Scientist: How does a small helical binder grip a surface made largely of hydrophobic helix faces, with charged and polar groups scattered among them? That is the problem posed by this site on a CRP or protein kinase A regulatory-type cAMP-binding domain from Pedobacter planticolens.

The target sequence is: MDQSTLFARPNELRMISRRFLQEFTVSAEQVHYKKGQQWLASGQQSRDILLIEQGAMASSQHYRQTNCITMLWTAHDIIFSGESFFHQQPSQQDIWFLSDTTAYSINHRTVNALSAKYDDMHFILAYYLAEAFIRATRHSFMLTYHSPAEKLVYAQKEFHNSFNQLTREQQASFLNITRRTLSDLL

The 68-residue minibinder starts as: DEELDELEVDTKTMIKIDIAKVRAAYVLAKSTKDPKFRKFALKKLKEALKDLEKELEKYEEVEEKKEE

Folding the sequences together gives this model.
């Protein structure tokens, strides 16, 4: 495993010890998924975390006969259902692969063991979940306040590697605009 | 009991995560020049504080059960 690509992150993550990285690498399982495969279905639970090495993933939620894209992920993002991982509750979203994806999977038991031994594990989880919170906050603001033109700029700026892999219908749902409105902007 | 030990570890981890979210919401509110976004980020800060409070309550419950 190439440790430099696994946590290719800003300066905040340079403090992660080499010993922790070596043990994490041995404990994680490299997994491969094909475009269109599902990782987690609504109503199921998962106590696994994925760290994307290469590829893209999306979440979606079915509401009133509409299937809406709710979030997008690409390389170096961490994906898991917090409700399932920490609280053993079923997921309310489908999570699936936008493209052929290589990722590292680590289960809850291993995360707890690493957390007991290395503060680094807590630091990584806190860092990535704070970043996910920031991203979710910006996405919610975009859905509420941005004009359709501003929404498209937002998507291309914040999600360029994954947004362009969506169909036009999926792009429109991610931005909560009509397909016609999106077409008029493109 | 293994179940209570697991809950204690999970709860401690979630407390650290919630603290990081509170800090992130504050930084978002402080760093923006857009007053609409600042108001929105402050709302998210309040939500993160409620999540932290809930997790602290869970921690207290776990501690009480382990003492029984």
């Amino acid at each position: 495993m190439d440790q430099s690509t696994l946590f290719a992150r800003p300066n905040e993550l340079r403090m992660i010890s080499r010993r922790f990285l070596q043990e994490f690498t041995v404990s994680a399982e490299q997994v491969h998924y094909k475009k269109g495969q599902q990782w987690l279905a609504s109503g199921q639970q998962s106590r696994d975390i994925l760290l994307i090495e290469q590829g893209a993933m999306a979440s979606s939620q079915h509401y009133r006969q509409t299937n809406c894209i709710t979030m997008l992920w690409t390389a170096h993002d961490i994906i898991f259902s917090g409700e399932s991982f920490f609280h053993q509750q079923p997921s309310q979203q489908d999570i699936w692969f936008l493209s052929d994806t290589t990722a590292y999977s680590i289960n809850h038991r291993t995360v707890n063991a690493l957390s007991a031994k290395y503060d680094d594990m807590h630091f990584i989880l806190a860092y990535y979940l704070a970043e996910a919170f920031i991203r979710a906050t910006r996405h919610s603001f975009m859905l509420t306040y941005h004009s359709p033109a501003e929404k498209l700029v937002y998507a291309q700026k914040e999600f360029h590697n994954s947004f362009n892999q969506l169909t036009r219908e999926q792009q429109a749902s991610f931005l909560n605009i009509t397909r016609r409105t999106l077409s008029d902007l493109l | 009991d293994e179940e209570l030990d697991e809950l204690e570890v999970d709860t401690k981890t979630m407390i650290k995560i919630d603290i990081a979210k509170v800090r992130a919401a504050y930084v978002l509110a402080k760093s923006t020049k857009d007053p609409k976004f600042r108001k929105f980020a402050l709302k998210k800060l309040k939500e993160a504080l409620k999540d932290l409070e809930k997790e602290l309550e869970k921690y207290e419950e776990v501690e009480e059960k382990k003492e029984e």

Colleague: None of these binders has been made or assayed, so every structure and outcome is a prediction. Arg47 and all residues numbered above 68 belong to the target, and the others we discuss are the binder's. The binder's first helix runs from target Arg47 and His108, past Phe86 and His122, to Phe133 and Ile134. Its second helix covers Thr137 and Phe141.

Scientist: What happens with A20M in the first helix and K44R in the second?

Colleague: The mutant ranks worse than the starting design. Met20 rests on Ala126, as alanine does. Lys44 only grazes Phe133 and Thr137, whereas Arg44 lies against both and hydrogen-bonds to Thr137. These added contacts don't explain the loss.

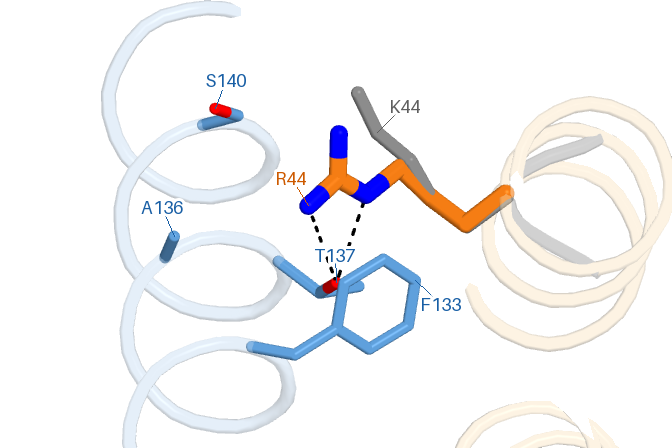
K44R near target Phe133 and Thr137, with the old side chain gray, the new one orange and target residues blue. Dashes in these pictures mark polar contacts in a single prediction; the text goes by what most predictions agree on, which may be fewer bonds.

Scientist: Back on the starting design, what about I17A, L28G and F37R?

Colleague: That gives a large predicted loss, with no reliable binding pose. In the first helix, Ile17 sits against Phe86, Leu125 and Leu129, and Leu28 against Ile134 and Thr137. In the second, Phe37 covers Thr137 and Phe141. Shrinking or charging these hydrophobic side chains plausibly removes much of the grip, and glycine also destabilizes helices.

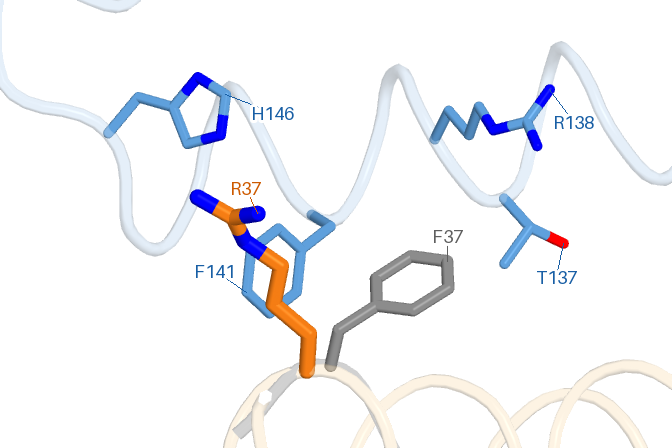
F37R near target Thr137, Arg138 and Phe141, with the mutant laid onto the earlier pose.

Scientist: And M14E in the first helix, with F37L and E55K in the second?

Colleague: They are predicted to impair binding severely, and the binder cannot be placed with confidence. Met14 normally leans on Phe86, a poor partner for a carboxylate. Leucine lacks the ring that Phe37 offers Phe141, and Glu55 only brushes His87. The shares of the loss can't be separated.

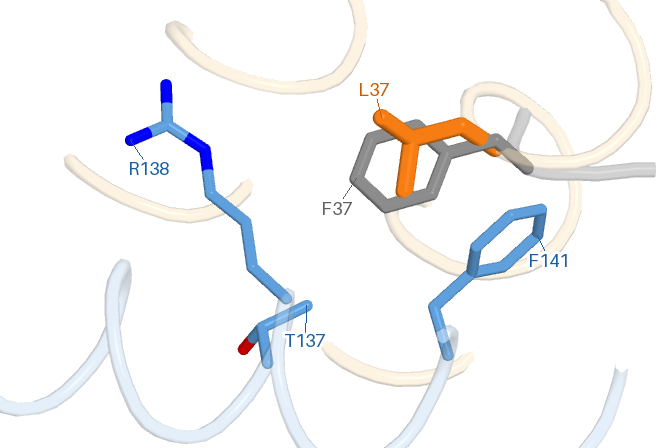
F37L beside target Thr137, Arg138 and Phe141.

Scientist: Suppose K44R is paired with D34K, in the loop between the helices?

Colleague: The mutant ranks far worse and has no dependable pose. Asp34 hardly reaches Phe141, and Lys44 is also marginal, so the old contacts explain little. Aspartate can cap the start of a helix, and losing that might unsettle the binder itself.

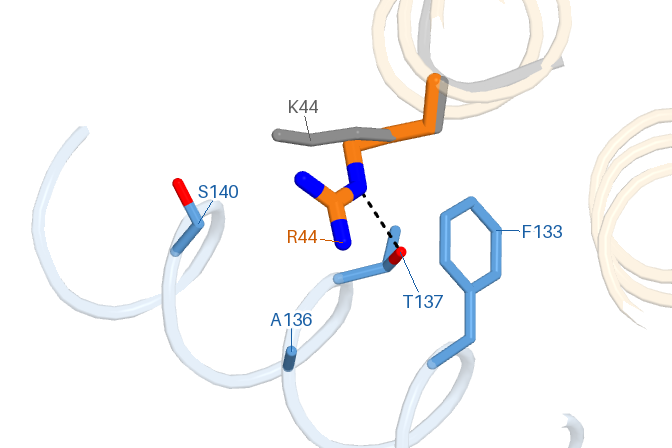
K44R among target Phe133, Ala136, Thr137 and Ser140.

Scientist: How do E6R, early in the first helix, and E55S fare?

Colleague: Strongly deleterious is the prediction, with the pose left uncertain. Glu6 forms a salt bridge with target Arg47 and hydrogen-bonds to His108. Arginine would set like charges together, which seems a likelier cause than losing Glu55's faint contact with His87.

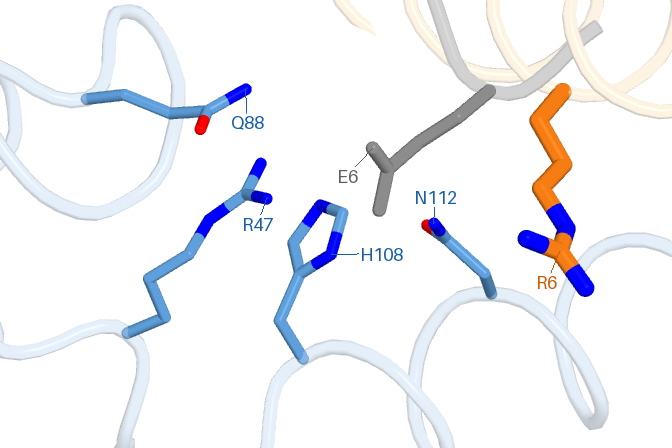
E6R near target Arg47, His108 and Asn112.

Scientist: What do D10N and K16Y do in the first helix?

Colleague: They bring a predicted gain, and this mutant becomes the current lead. Asn10 stays against Phe86 but, in this model, gives up aspartate's salt bridge to Arg47 and hydrogen bond to His108. Tyr16 trades lysine's hydrogen bond to His122 for contact with both His122 and Phe123. A ring may suit those aromatic neighbours, and a neutral amide may be easier to bury beside Phe86, but neither mutation appears alone.

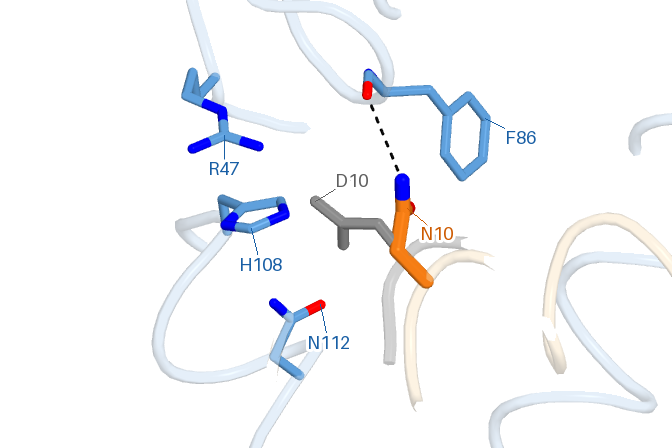
D10N among target Arg47, Phe86, His108 and Asn112.

Scientist: On that lead, what about V9I and T13S in the first helix, plus F40H in the second?

Colleague: The modelled interface improves, so all three are carried forward. Val9 meets Asn112 and Ala116, while Ile9 here favors Ala116. Ser13 keeps threonine's hydrogen bond to His122 and its contact with Phe86, but loses Leu125. Like phenylalanine, His40 lies against Thr137, Ser140 and Phe141, and it adds hydrogen bonds to Ser140 and the Thr137 backbone. A polar ring plausibly suits this mixed patch, though the credit belongs to the set.

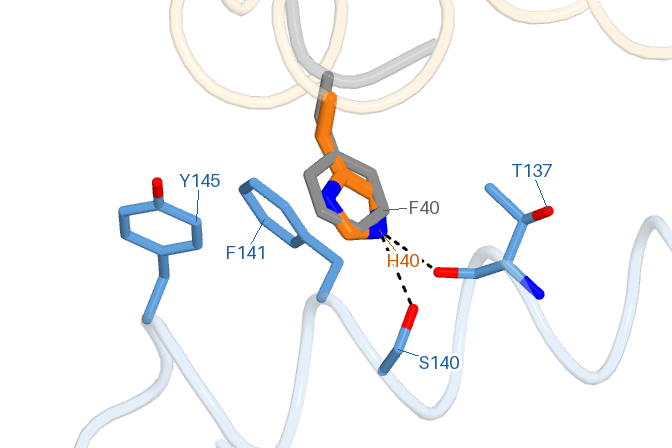
F40H beside target Thr137, Ser140, Phe141 and Tyr145.

Scientist: What if the current lead takes A20M and L28A?

Colleague: A large loss is predicted, and no convincing pose emerges. Alanine would give up much of Leu28's reach toward Ile134 and Thr137. Methionine may also be too bulky where Ala20 faces Ala126, although the earlier Met20 mutant does keep a pose.

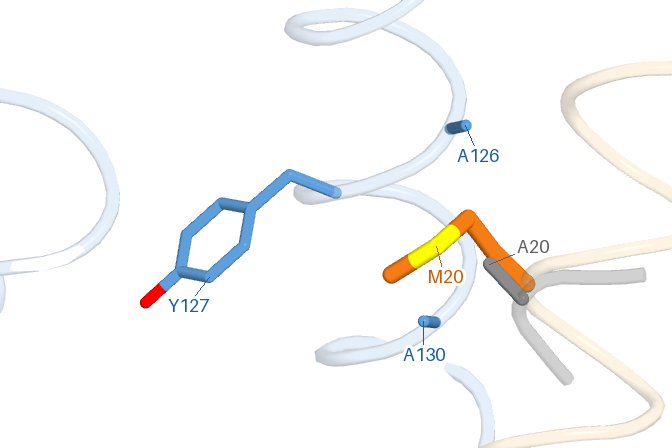
A20M near target Ala126, Tyr127 and Ala130.

Scientist: How about M14I, Y16L and F37Y?

Colleague: This one ranks worse than the current lead. Ile14 still meets Phe86, and Leu16 touches His122 and Phe123. Tyr37 keeps Phe141 but loses the Arg138 contact that Phe37 makes in the lead. Elsewhere, Asn10 gains a hydrogen bond to the Phe86 backbone, while Glu6 loses its bond to His108. Such small exchanges single out no cause.

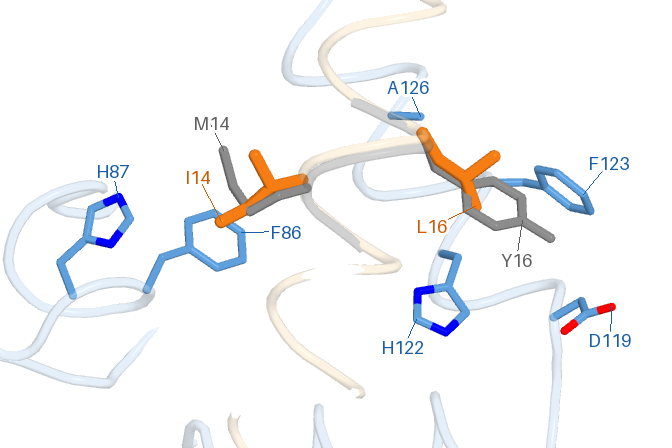
Y16L and M14I near target Phe86, His87, His122 and Phe123.

Scientist: And I9L, L28V and D34V together?

Colleague: The prediction is heavily deleterious, without a trustworthy pose. Leucine changes the shape that Ile9 presents to Ala116, valine shortens Leu28's reach to Ile134 and Thr137, and the loop loses its possible helix cap. Any of these could matter, so retaining hydrophobic character is no guarantee.

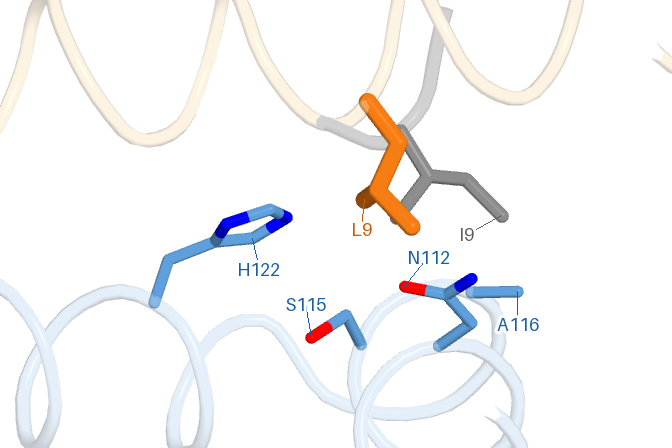
I9L among target Asn112, Ser115, Ala116 and His122.

Scientist: What comes of K12D and K21Y in the first helix, with K44E?

Colleague: The mutant ranks far worse, and its placement is unresolved. In the lead, Lys12 forms a salt bridge with target Asp119, which aspartate would probably repel. Lys21 and Lys44 both lie against Phe133, presumably through their long hydrocarbon stems. Tyrosine is bulkier than lysine, and glutamate holds its charge on a shorter stem.

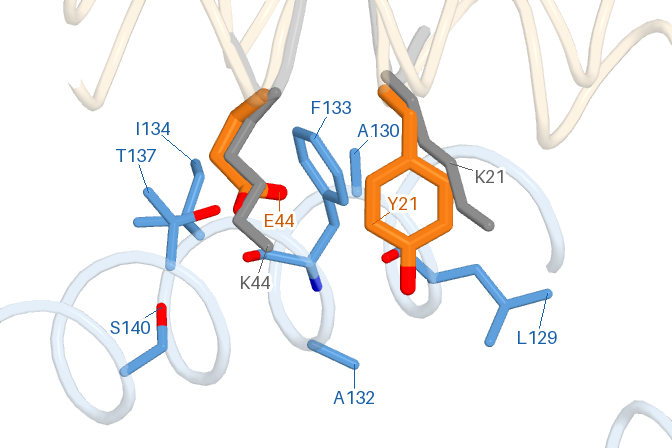
K21Y and K44E around target Phe133 and Thr137, with the mutant laid onto the earlier pose.

Scientist: What about I9N and I17M?

Colleague: The modelled interface deteriorates sharply. Asn9 loses isoleucine's hold on Ala116 and only skims Asn112, Ser115 and His122, while Lys12 slips off His122. Met17 keeps Ile17's contacts with Phe86, Ala126 and Leu129 and adds Leu125. That points toward the lost hydrophobic contact at position 9, though methionine's flexibility could also carry a cost.

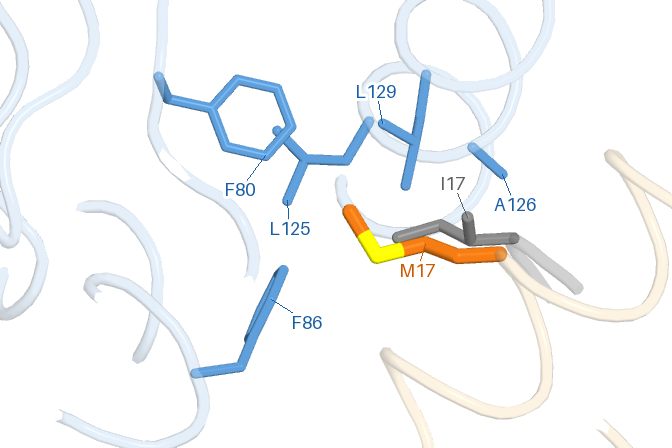
I17M among target Phe86, Leu125, Ala126 and Leu129.

Scientist: Take A48V and K50E in the second helix, and E68Q at the tail. What then?

Colleague: They are predicted to be beneficial, and the mutant becomes the current lead. Ala48 has no lasting target contact, but the larger Val48 reaches Phe133. Ala24 also gains Phe133 and Met14 gains His87, while Glu6 loses its His108 hydrogen bond and Lys44 leaves Thr137. Positions 50 and 68 make no sustained contact before or after. Fuller enclosure of Phe133 is the natural inference, although the charge changes may contribute.

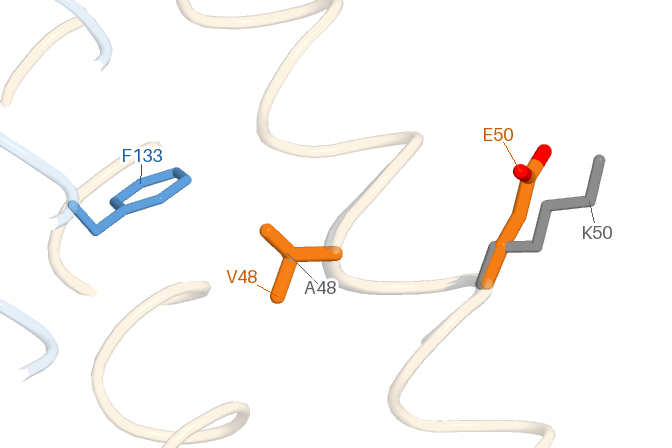
A48V and K50E, shown with target Phe133.

Scientist: What happens to that lead with Y16A and H40F?

Colleague: There is a predicted loss. Ala16 scarcely reaches His122 and Ala126, whereas tyrosine covers His122 and Phe123. Nearby, Lys12 loses both its Asp119 salt bridge and its His122 contact. Phe40 keeps histidine's neighbours and adds Tyr145, but cannot make its hydrogen bonds to Ser140 and the backbone of Thr137 and Phe141. Either mutation could be responsible.

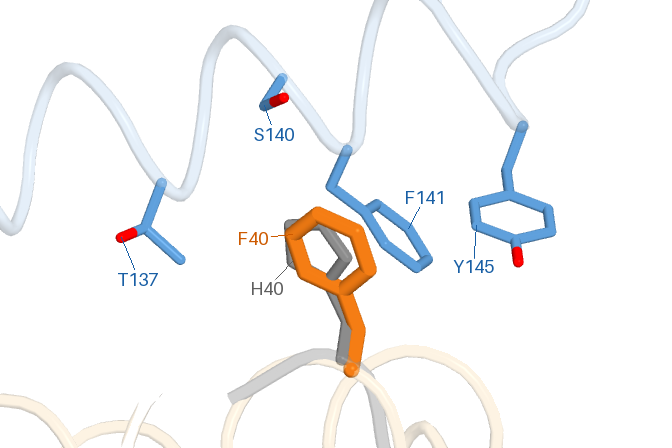
H40F beside target Thr137, Ser140, Phe141 and Tyr145.

Scientist: And K21D and F37A, with E63K late in the second helix?

Colleague: That combination is predicted to impair binding greatly, leaving no credible pose. Aspartate would put a charge where Lys21's stem meets Phe133, and alanine removes the ring lying against Arg138 and Phe141. Glu63 has no regular target contact, so the other two are likelier causes.

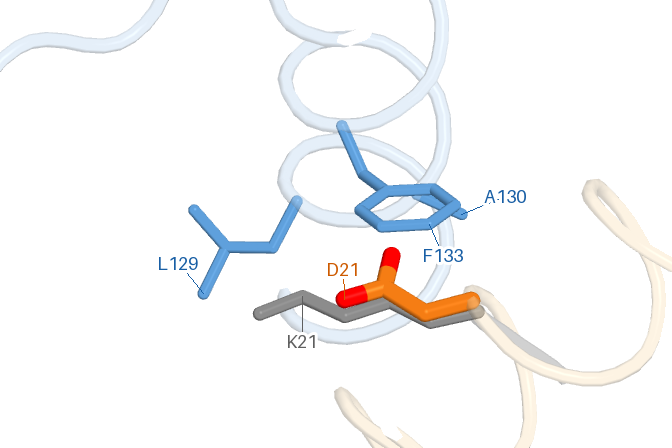
K21D near target Leu129, Ala130 and Phe133, with the mutant laid onto the earlier pose.

Scientist: How do E6N and K21Q fare with A41V in the second helix?

Colleague: The mutant ranks far worse. Asn6 loses glutamate's salt bridge to Arg47 and its contact with His108, and merely brushes Asn112. Gln21 still lies on Phe133, and Val41 grazes Thr137, where alanine makes no firm contact. Asn10 also leaves Phe86, and His40 no longer rests against Thr137. The lost salt bridge is a plausible cause, consistent with the E6R mutant, but it is never isolated.

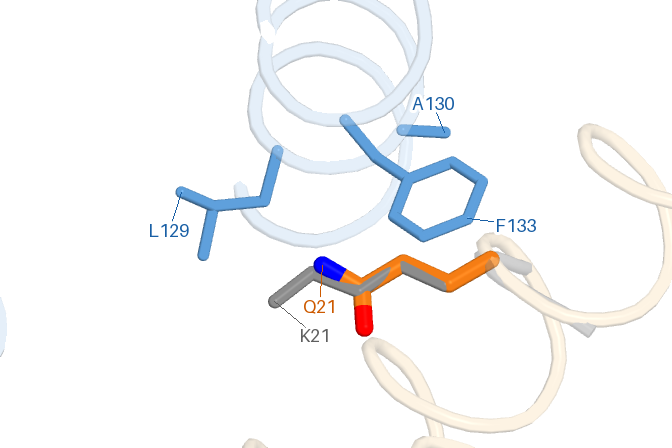
K21Q beside target Leu129, Ala130 and Phe133.

Scientist: Which design comes out best overall?

Colleague: The one carrying V9I, D10N, T13S, K16Y, F40H, A48V, K50E and E68Q. It ranks far better than the start, and its interface is predicted with confidence.

Its sequence is: DEELDELEINTKSMIYIDIAKVRAAYVLAKSTKDPKFRKHALKKLKEVLEDLEKELEKYEEVEEKKEQ

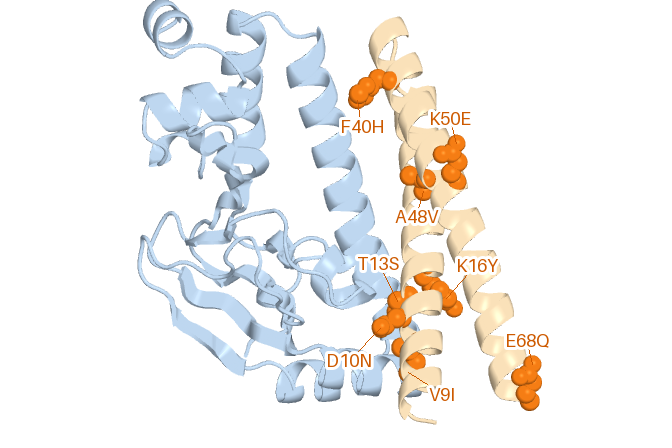
The whole final complex, with the target pale blue, the binder pale orange and side chains that differ from the start as orange spheres.

Scientist: So what does this target want from a binder?

Colleague: The predictions favor a hydrophobic stripe: Ile9 at target Ala116, Met14 and Ile17 around Phe86, Leu28 at Ile134, and Phe37 at Phe141. Ala20 stays small opposite Ala126, and Phe133 is enclosed by Ala24, Ala25, Val48 and the stems of Lys21 and Lys44.

Around that stripe they favor matched polar and aromatic groups: acidic Glu6 for Arg47, basic Lys12 for Asp119, Ser13 and Tyr16 at His122, and a hydrogen-bonding ring, His40, at Ser140. Neutral Asn10 sits beside Phe86 and, in the final model, hydrogen-bonds to His108.

Every mutant combines several mutations, so these preferences are inferences. The predictions argue against shrinking the hydrophobic anchors or making them polar, breaking the Glu6 and Lys12 charge pairs, placing carboxylates against the target's phenylalanines, and replacing the loop's Asp34.